This site on a DUF2147 domain-containing protein from Gammaproteobacteria poses a mixed chemical problem. Several aspartates lie in and around loops that also carry a phenylalanine, next to a short helical stretch with a histidine and small side chains. A binder has to cover the nonpolar parts without leaving charged groups or backbone atoms short of partners.

Target sequence: MPKKLLLLSLLSWITSDFALAGTYEWTSAYTQGVEEHLVDDGNGNELNISCPDYDAGPVTAYAGIRGKQYSSDKGDGFDVIVDGTTYSNPFFTDCHACGANFPGFWAALRKANNLQISAEGKTVKLPTKNLKKVLLPYSDKQNICRSAW

Starting design, a 67-residue minibinder: QEKFSEKDLREFRNALKIIDNTKDPAFREELIRLGMEDFREAGGRVSEYERDPEKFRRFLEEFLSRQ

The predicted pose of the binder on its target:
Amino acid sequence: MPKKLLLLSLLSWITSDFALAGTYEWTSAYTQGVEEHLVDDGNGNELNISCPDYDAGPVTAYAGIRGKQYSSDKGDGFDVIVDGTTYSNPFFTDCHACGANFPGFWAALRKANNLQISAEGKTVKLPTKNLKKVLLPYSDKQNICRSAW
Amino acid sequence: QEKFSEKDLREFRNALKIIDNTKDPAFREELIRLGMEDFREAGGRVSEYERDPEKFRRFLEEFLSRQ
Repeated sequence: MPKKLLLLSLLSWITSDFALAGTYEWTSAYTQGVEEHLVDDGNGNELNISCPDYDAGPVTAYAGIRGKQYSSDKGDGFDVIVDGTTYSNPFFTDCHACGANFPGFWAALRKANNLQISAEGKTVKLPTKNLKKVLLPYSDKQNICRSAW
Repeated sequence: QEKFSEKDLREFRNALKIIDNTKDPAFREELIRLGMEDFREAGGRVSEYERDPEKFRRFLEEFLSRQ
């Protein structure tokens, strides 16, 4: 008796389970000399803060906003709204005024209760769970997330 | 017009937004003077604004509106 079960073996679990990229809370990783702090809501909204070891350069970041990516170093970048205060492309630190603004932004970010990111007229909310745990105070000797100035 | 790169113009726009979002008068003036330094390092002239930082801020807004 030939088996007609070839169709059933294809039905088992090839239907996709989406792998969620984040934990809905802030996490940290260290990969190839870069310390990363990131959050991802599984819906195309994310923030990834990349902090090179102290000799390799300033902090940068990229954001996902409804599935489209924005880099702090490209175009107009992206804005961050922390508890109702808007910071204009705050992860671009490579100008004197930009660098001077970064420590105050970082302090606010660490304490955020409401965190939003915005670009091209789109604004999304991000989770803040674990954020204060993974971001060190700007002046902490162990903090390598530094402005260019 | 002076030849500024797209990166330079992005820096100037960011600086202006930061200045305009700053409520504290002393820090706002510090940021304007830092924006003047950014402009000077990119090849811009700032000597006429040294004694009047708010004049530089108004110039920068007008300059960027033409880009």

All structures and binding outcomes here were predicted from modelled interfaces, and none was measured.

The starting binder met the target with two helices. The first ran past the target's Asp73, Ser88, Phe92, Asp94 and Cys98, while the second lay against its His96 and Ala97. Each candidate was built from, and compared with, the best design so far. Edits always refer to the binder.

## Candidate 1: L34T

With L34T, predicted binding was far weaker. Leu34, on the second helix, had rested against the target's His96 and Ala97, and the threonine variant could not be placed on the target with confidence. Threonine is shorter, more polar and less comfortable in a helix, any of which could have contributed.

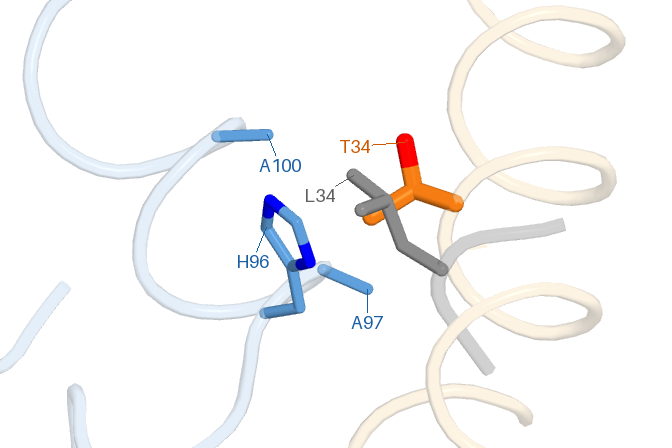
L34T beside target His96, Ala97 and Ala100, with the old side chain in gray, the new one in orange and target residues in blue. Dashes in these pictures mark polar contacts in a single prediction; the text follows the consensus of the predictions, so the two can differ.

## Candidate 2: K7R/E37Y/E41Y

K7R/E37Y/E41Y gave a poorer predicted binder. Arg7 preserved the lysine's salt bridge to target Asp94, and Tyr37 still leaned on target His96. Tyr41, however, lost the glutamate's hydrogen bond and packing with His96, although the binder's Asp38 picked up a hydrogen bond to that histidine. Position 41 was the likeliest culprit, but the edits were not separated.

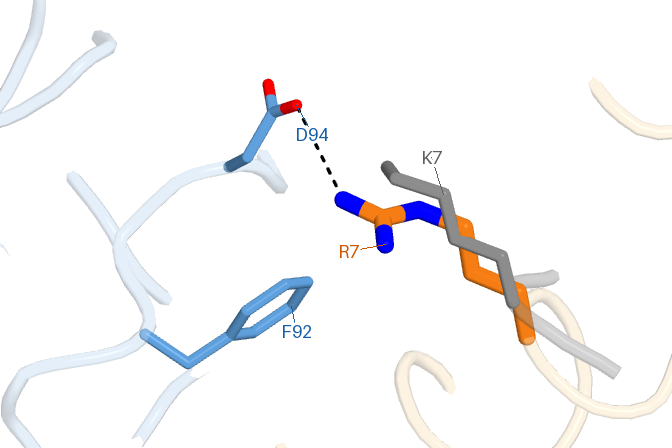
K7R with target Phe92 and Asp94.

## Candidate 3: N14M

Predicted affinity rose with N14M. Asn14, on the first helix, had only grazed the target's Asn89, Phe92 and Cys98, whereas methionine settled against all three and Asp76. Its long, flexible, nonpolar side chain probably filled space that asparagine had left open. The binder's Arg10 also gained contacts along target Ser72 to Lys74, while its Lys7 lost the salt bridge to Asp94. This became the best design so far.

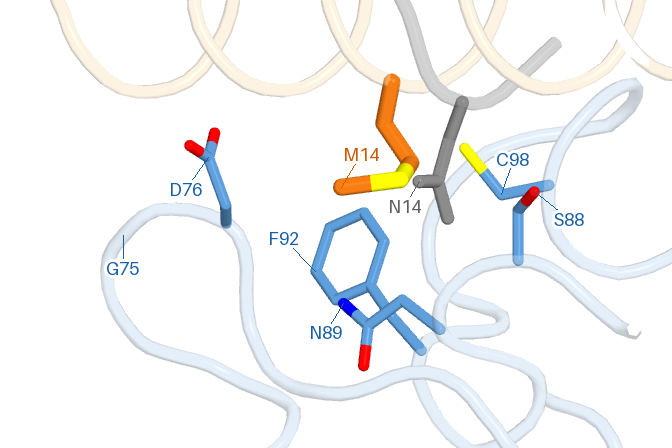
N14M among target Asp76, Asn89, Phe92 and Cys98.

## Candidate 4: E11N/M14V/G35M

E11N/M14V/G35M was expected to be a much weaker binder. Val14 reached only Cys98 of methionine's four target partners, and the binder's Lys17 lost a salt bridge to target Asp79. Asn11 added a hydrogen bond to the target's Asp94 backbone, while Met35, like glycine, hardly met Ala97. The shorter reach at position 14 plausibly hurt, though it was not tested alone.

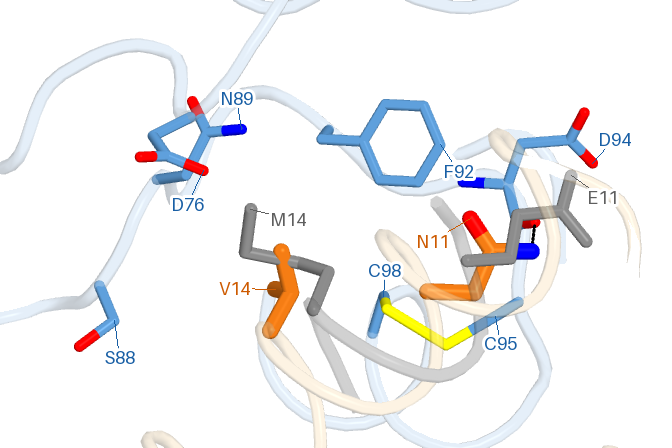
M14V and E11N near target Asn89, Phe92, Asp94, Cys95 and Cys98.

## Candidate 5: F27A

F27A left predicted binding essentially unchanged. Phe27, on the second helix, had lain against target Asn101, and alanine made no lasting contact. An aromatic ring beside this polar amide apparently contributed little. The edit was not kept.

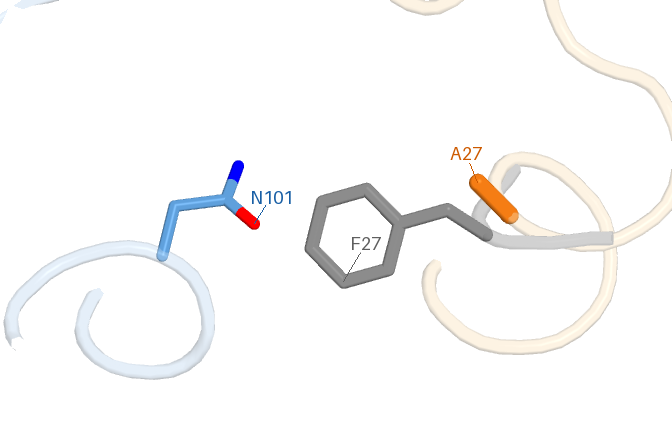
F27A beside target Asn101.

## Candidate 6: G35A

Predicted affinity held steady with G35A. Both glycine and alanine only brushed target Ala97. Alanine generally suits a helix better, but the extra methyl group made no new contact, and Gly35 stayed.

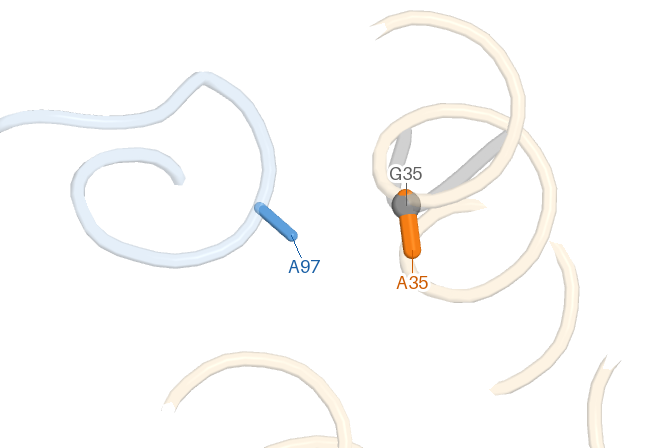
G35A next to target Ala97.

## Candidate 7: F27S

F27S was neither a better nor a poorer predicted binder. Serine gave up the ring's contact with target Asn101, and its hydroxyl found no steady partner, probably because the side chain was too short. Phe27 remained in place.

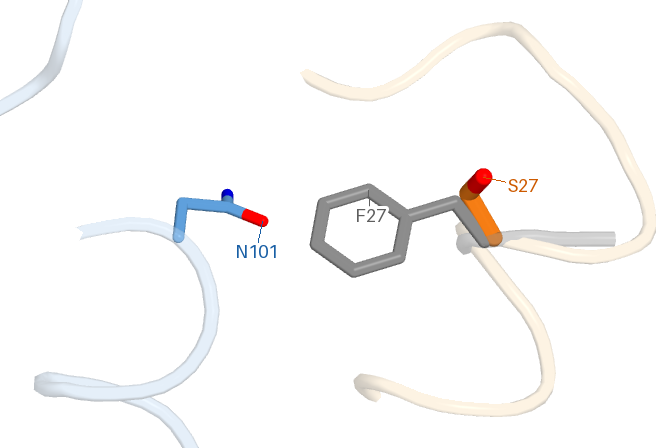
F27S with target Asn101.

## Candidate 8: E41K

E41K was predicted to diminish binding. The glutamate's hydrogen bond to target His96 disappeared, and lysine merely skimmed target Trp149. The binder's Glu37 lost its contact with His96 too. A carboxylate can accept a hydrogen bond from histidine and a charged lysine cannot, which suggests that this position needed an acceptor.

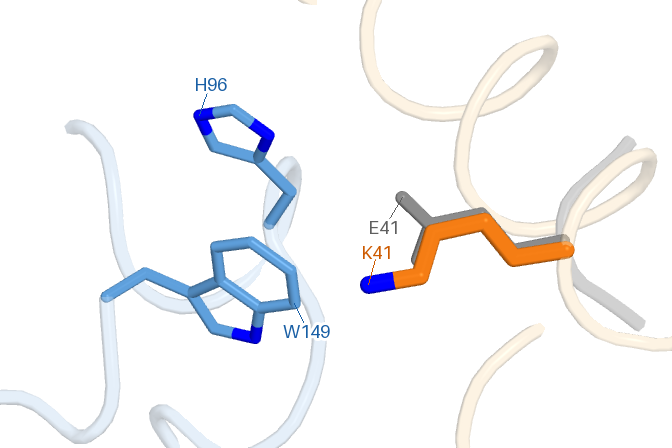
E41K near target His96 and Trp149.

## Candidate 9: N21P

Predicted affinity fell sharply with N21P. Asn21, on the first helix, had hydrogen-bonded to target Ser88, and the variant had no reliable bound arrangement. Proline cannot make that side-chain bond and also lacks the backbone NH that a helix uses, so the damage may have been structural as well.

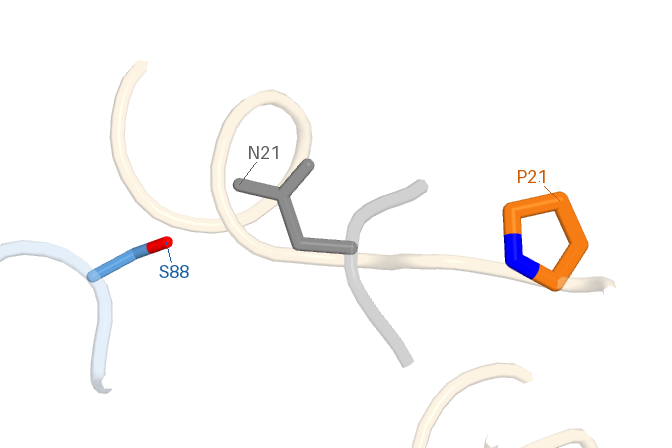
N21P near target Ser88, with the variant laid onto the earlier design's pose.

## Candidate 10: R10K/F27I/L34S

R10K/F27I/L34S made a far poorer predicted binder. Arg10 had hydrogen-bonded to the backbone of target Ser72 and Gly75 and touched Asp73, Lys74 and Phe92. Lysine managed only a backbone bond to Asp73 and the Phe92 contact. Ile27 lost touch with target Asn101, and Ser34 still met His96 and Ala97, but with much less nonpolar surface. Given L34T, serine was a reasonable suspect, though lysine's narrower hydrogen bonding may also have mattered.

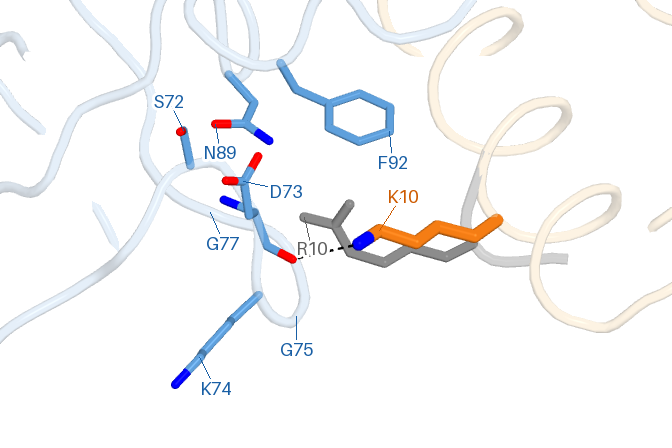
R10K beside target Ser72, Asp73, Lys74, Gly75 and Phe92.

## Candidate 11: L34F

Predicted binding was weaker with L34F. Phenylalanine kept leucine's contacts with target His96 and Ala97 and extended to Ala100. However, the binder's Glu37 lost its packing against His96, and Glu41 lost its hydrogen bond there. The bulkier ring may have upset the fit around the histidine, so touching more residues was no advantage.

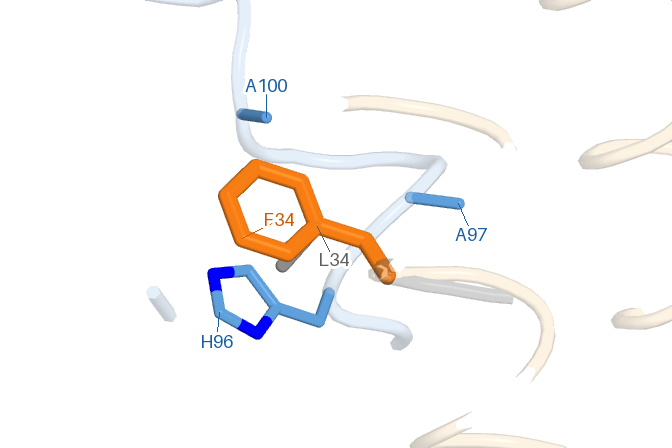
L34F against target His96, Ala97 and Ala100.

## Candidate 12: E11R/K17R/F27R

E11R/K17R/F27R was predicted to boost binding. Arg11 kept the glutamate's contacts with target Phe92 and Cys95 and added both a salt bridge and a backbone hydrogen bond to Asp94. Arg17 retained lysine's Asp79 salt bridge and Ser88 contact, and also bonded to the target's Asp76 backbone. Arg27 replaced ring packing with hydrogen bonds to target Asn101 and the Ala100 backbone. The binder's Lys7 regained its bridge to Asp94, while Met14 let go of Asp76.

Arginine's reach, positive charge and multiple donors plausibly suited these carboxylates and carbonyls, although the gain could not be assigned to one edit. All three were carried forward in the new best design so far.

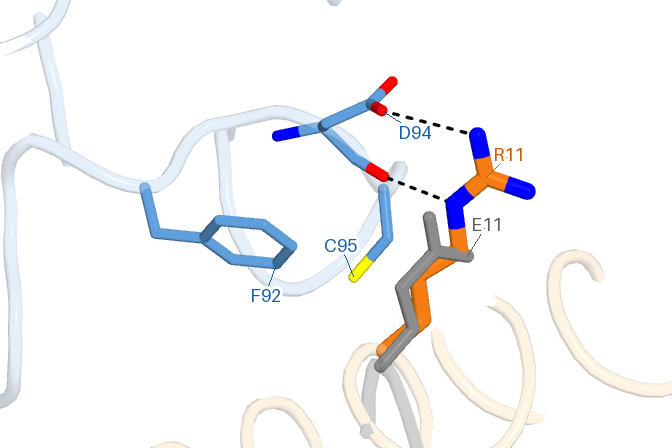
E11R with target Phe92, Asp94 and Cys95.

## Candidate 13: R27L

R27L was expected to be a weaker binder. Leucine could not replace the hydrogen bonds to target Ala100 and Asn101 and made no steady contact. Elsewhere, the binder's Arg11, Met14 and Asp38 each lost a contact, while Leu31 gained one. Arg27 therefore seemed useful in this design, perhaps partly by steadying the wider interface.

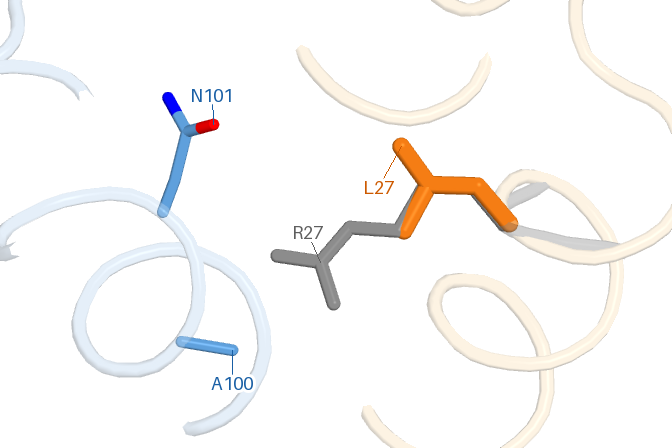
R27L near target Ala100 and Asn101.

## Candidate 14: I18Y/D38N/E41H

With I18Y/D38N/E41H, predicted affinity fell steeply, and no dependable complex emerged. Ile18 had sat against target Cys98, Asp38 had hydrogen-bonded to the backbone of target His96 and Ala97, and Glu41 had bonded to His96. Crowding by tyrosine or the removal of two carboxylates could have been responsible, but there were no new contacts to tell these apart.

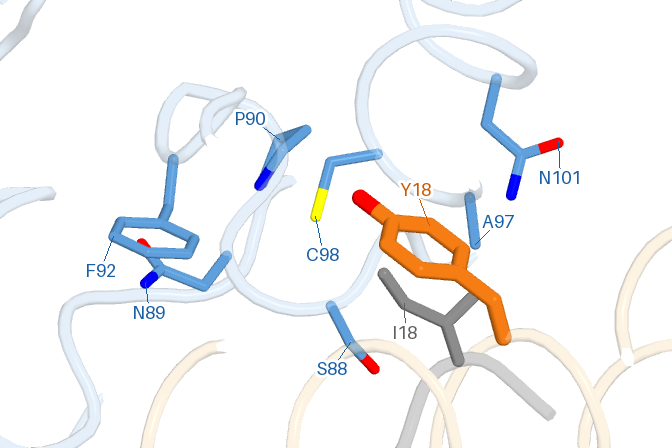
I18Y among target Ser88, Asn89, Phe92, Cys98 and Asn101.

## Candidate 15: D38E

D38E made little difference to predicted binding. Glutamate still touched target Cys95 and His96 and bonded to the His96 backbone, but lost the bond to Ala97. The binder's Ile18 and Leu31 moved into contact with Ala97, possibly compensating. Either acid appeared acceptable, and Asp38 was retained.

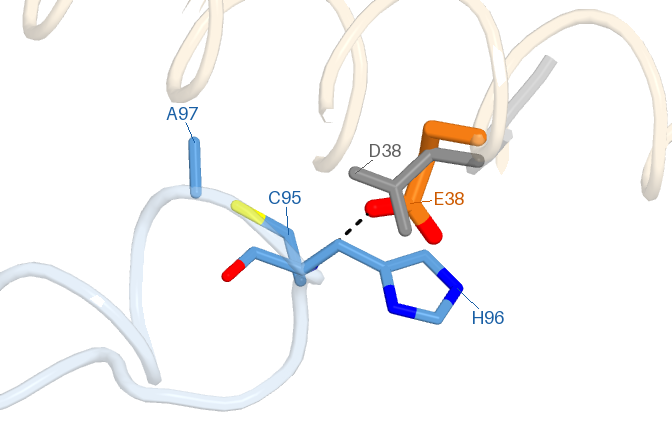
D38E beside target Cys95, His96 and Ala97.

## Candidate 16: L31I

Predicted affinity stayed about level with L31I. Both isomers made only glancing contact with target Ala97, Ala100 and Asn101, so moving the branch point probably changed little that the target could feel. The edit was not adopted.

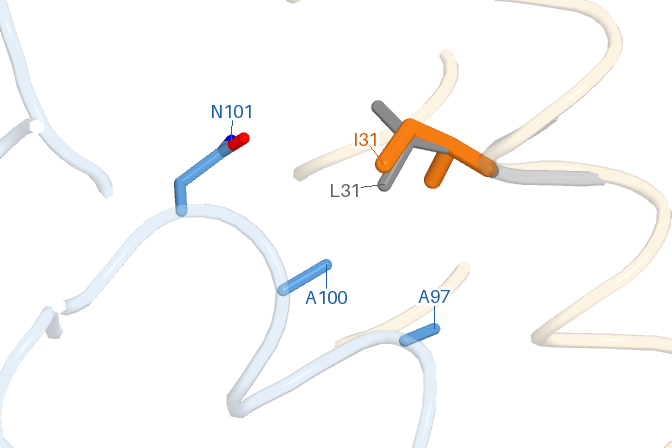
L31I near target Ala97, Ala100 and Asn101.

## Candidate 17: K3N/I18V/R27Q

K3N/I18V/R27Q was expected to bind about as strongly as the best design so far. Position 3, in a loop, stayed clear of the target. Val18 loosened the contact with target Cys98, and Gln27 lost both of arginine's hydrogen bonds. The binder's Asn21 switched from target Ser88 to the Thr86 backbone, Leu31 gained Ala97, and Met14 lost Cys98. These contacts did not explain why the losses were tolerated here when R27L was not. None of the edits was kept.

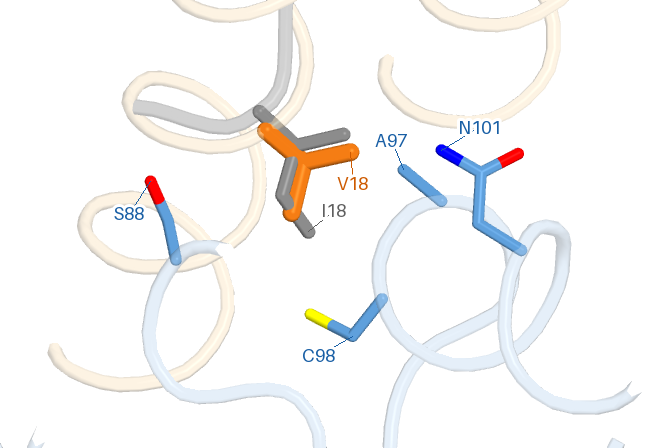
I18V with target Ser88, Ala97, Cys98 and Asn101.

## Candidate 18: R11F/R17Y/E41V

Predicted binding was much weaker with R11F/R17Y/E41V. Phe11 still touched target Phe92, Asp94 and Cys95 but made no polar bonds. Tyr17 exchanged the salt bridge with target Asp79 for a hydrogen bond and lost the Asp76 backbone. Val41 no longer engaged target His96, though the binder's Asp38 gained a bond to it. Lys7 also lost its bridge to Asp94. The combined loss of charge pairing and the Glu41 bond was the likely cause.

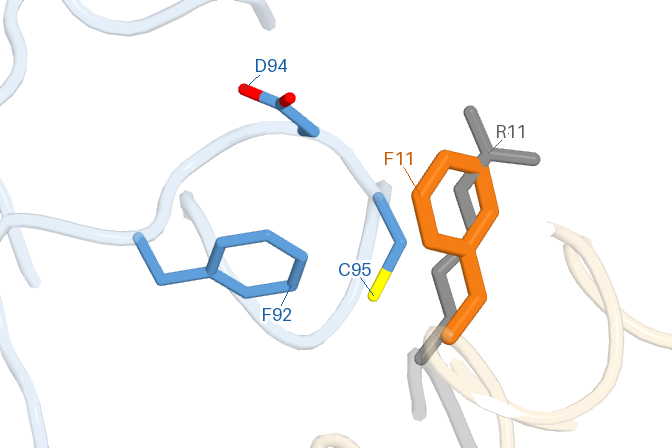
R11F beside target Phe92, Asp94 and Cys95.

## What the target wants from a binder

The best design overall was candidate 12, carrying E11R/N14M/K17R/F27R. It was a far better predicted binder than the start, and its interface was modelled with confidence.

Final sequence: QEKFSEKDLRRFRMALRIIDNTKDPARREELIRLGMEDFREAGGRVSEYERDPEKFRRFLEEFLSRQ

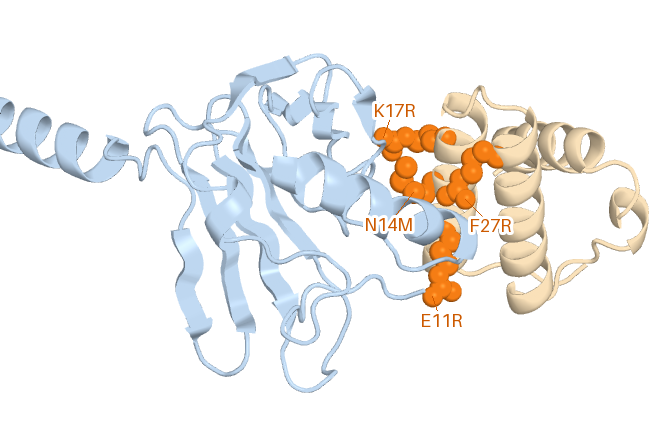
The final complex, with the target in pale blue, the binder in pale orange and side chains that differ from the start as orange spheres.

On the binder's first helix, the predictions favored a long nonpolar side chain at position 14, with methionine lying against target Asn89, Phe92 and Cys98. Around it they favored positive charge: Lys7 and Arg11 facing target Asp94, and Arg17 facing Asp79, although that evidence came from combined edits. Arg10 against target Phe92, an aliphatic residue at 18 near Cys98, and Asn21 bonding to Ser88 completed this face.

On the second helix, they favored leucine at 34 against target His96 and Ala97, either acid at 38 for the backbone there, and glutamate at 41 to bond with His96, with Glu37 alongside. Arginine at 27 supplied hydrogen bonds to target Ala100 and Asn101 and beat leucine, though glutamine was tolerated in one combination. Positions 31 and 35 were indifferent to the conservative changes tried.

The changes to avoid, by these predictions, were small polar or bulky aromatic residues at 34, proline at 21, and loss of the carboxylate at 41. Shortening Met14 and putting aromatic rings at 11, 17 or 18 also looked unfavorable, but were seen only alongside other edits.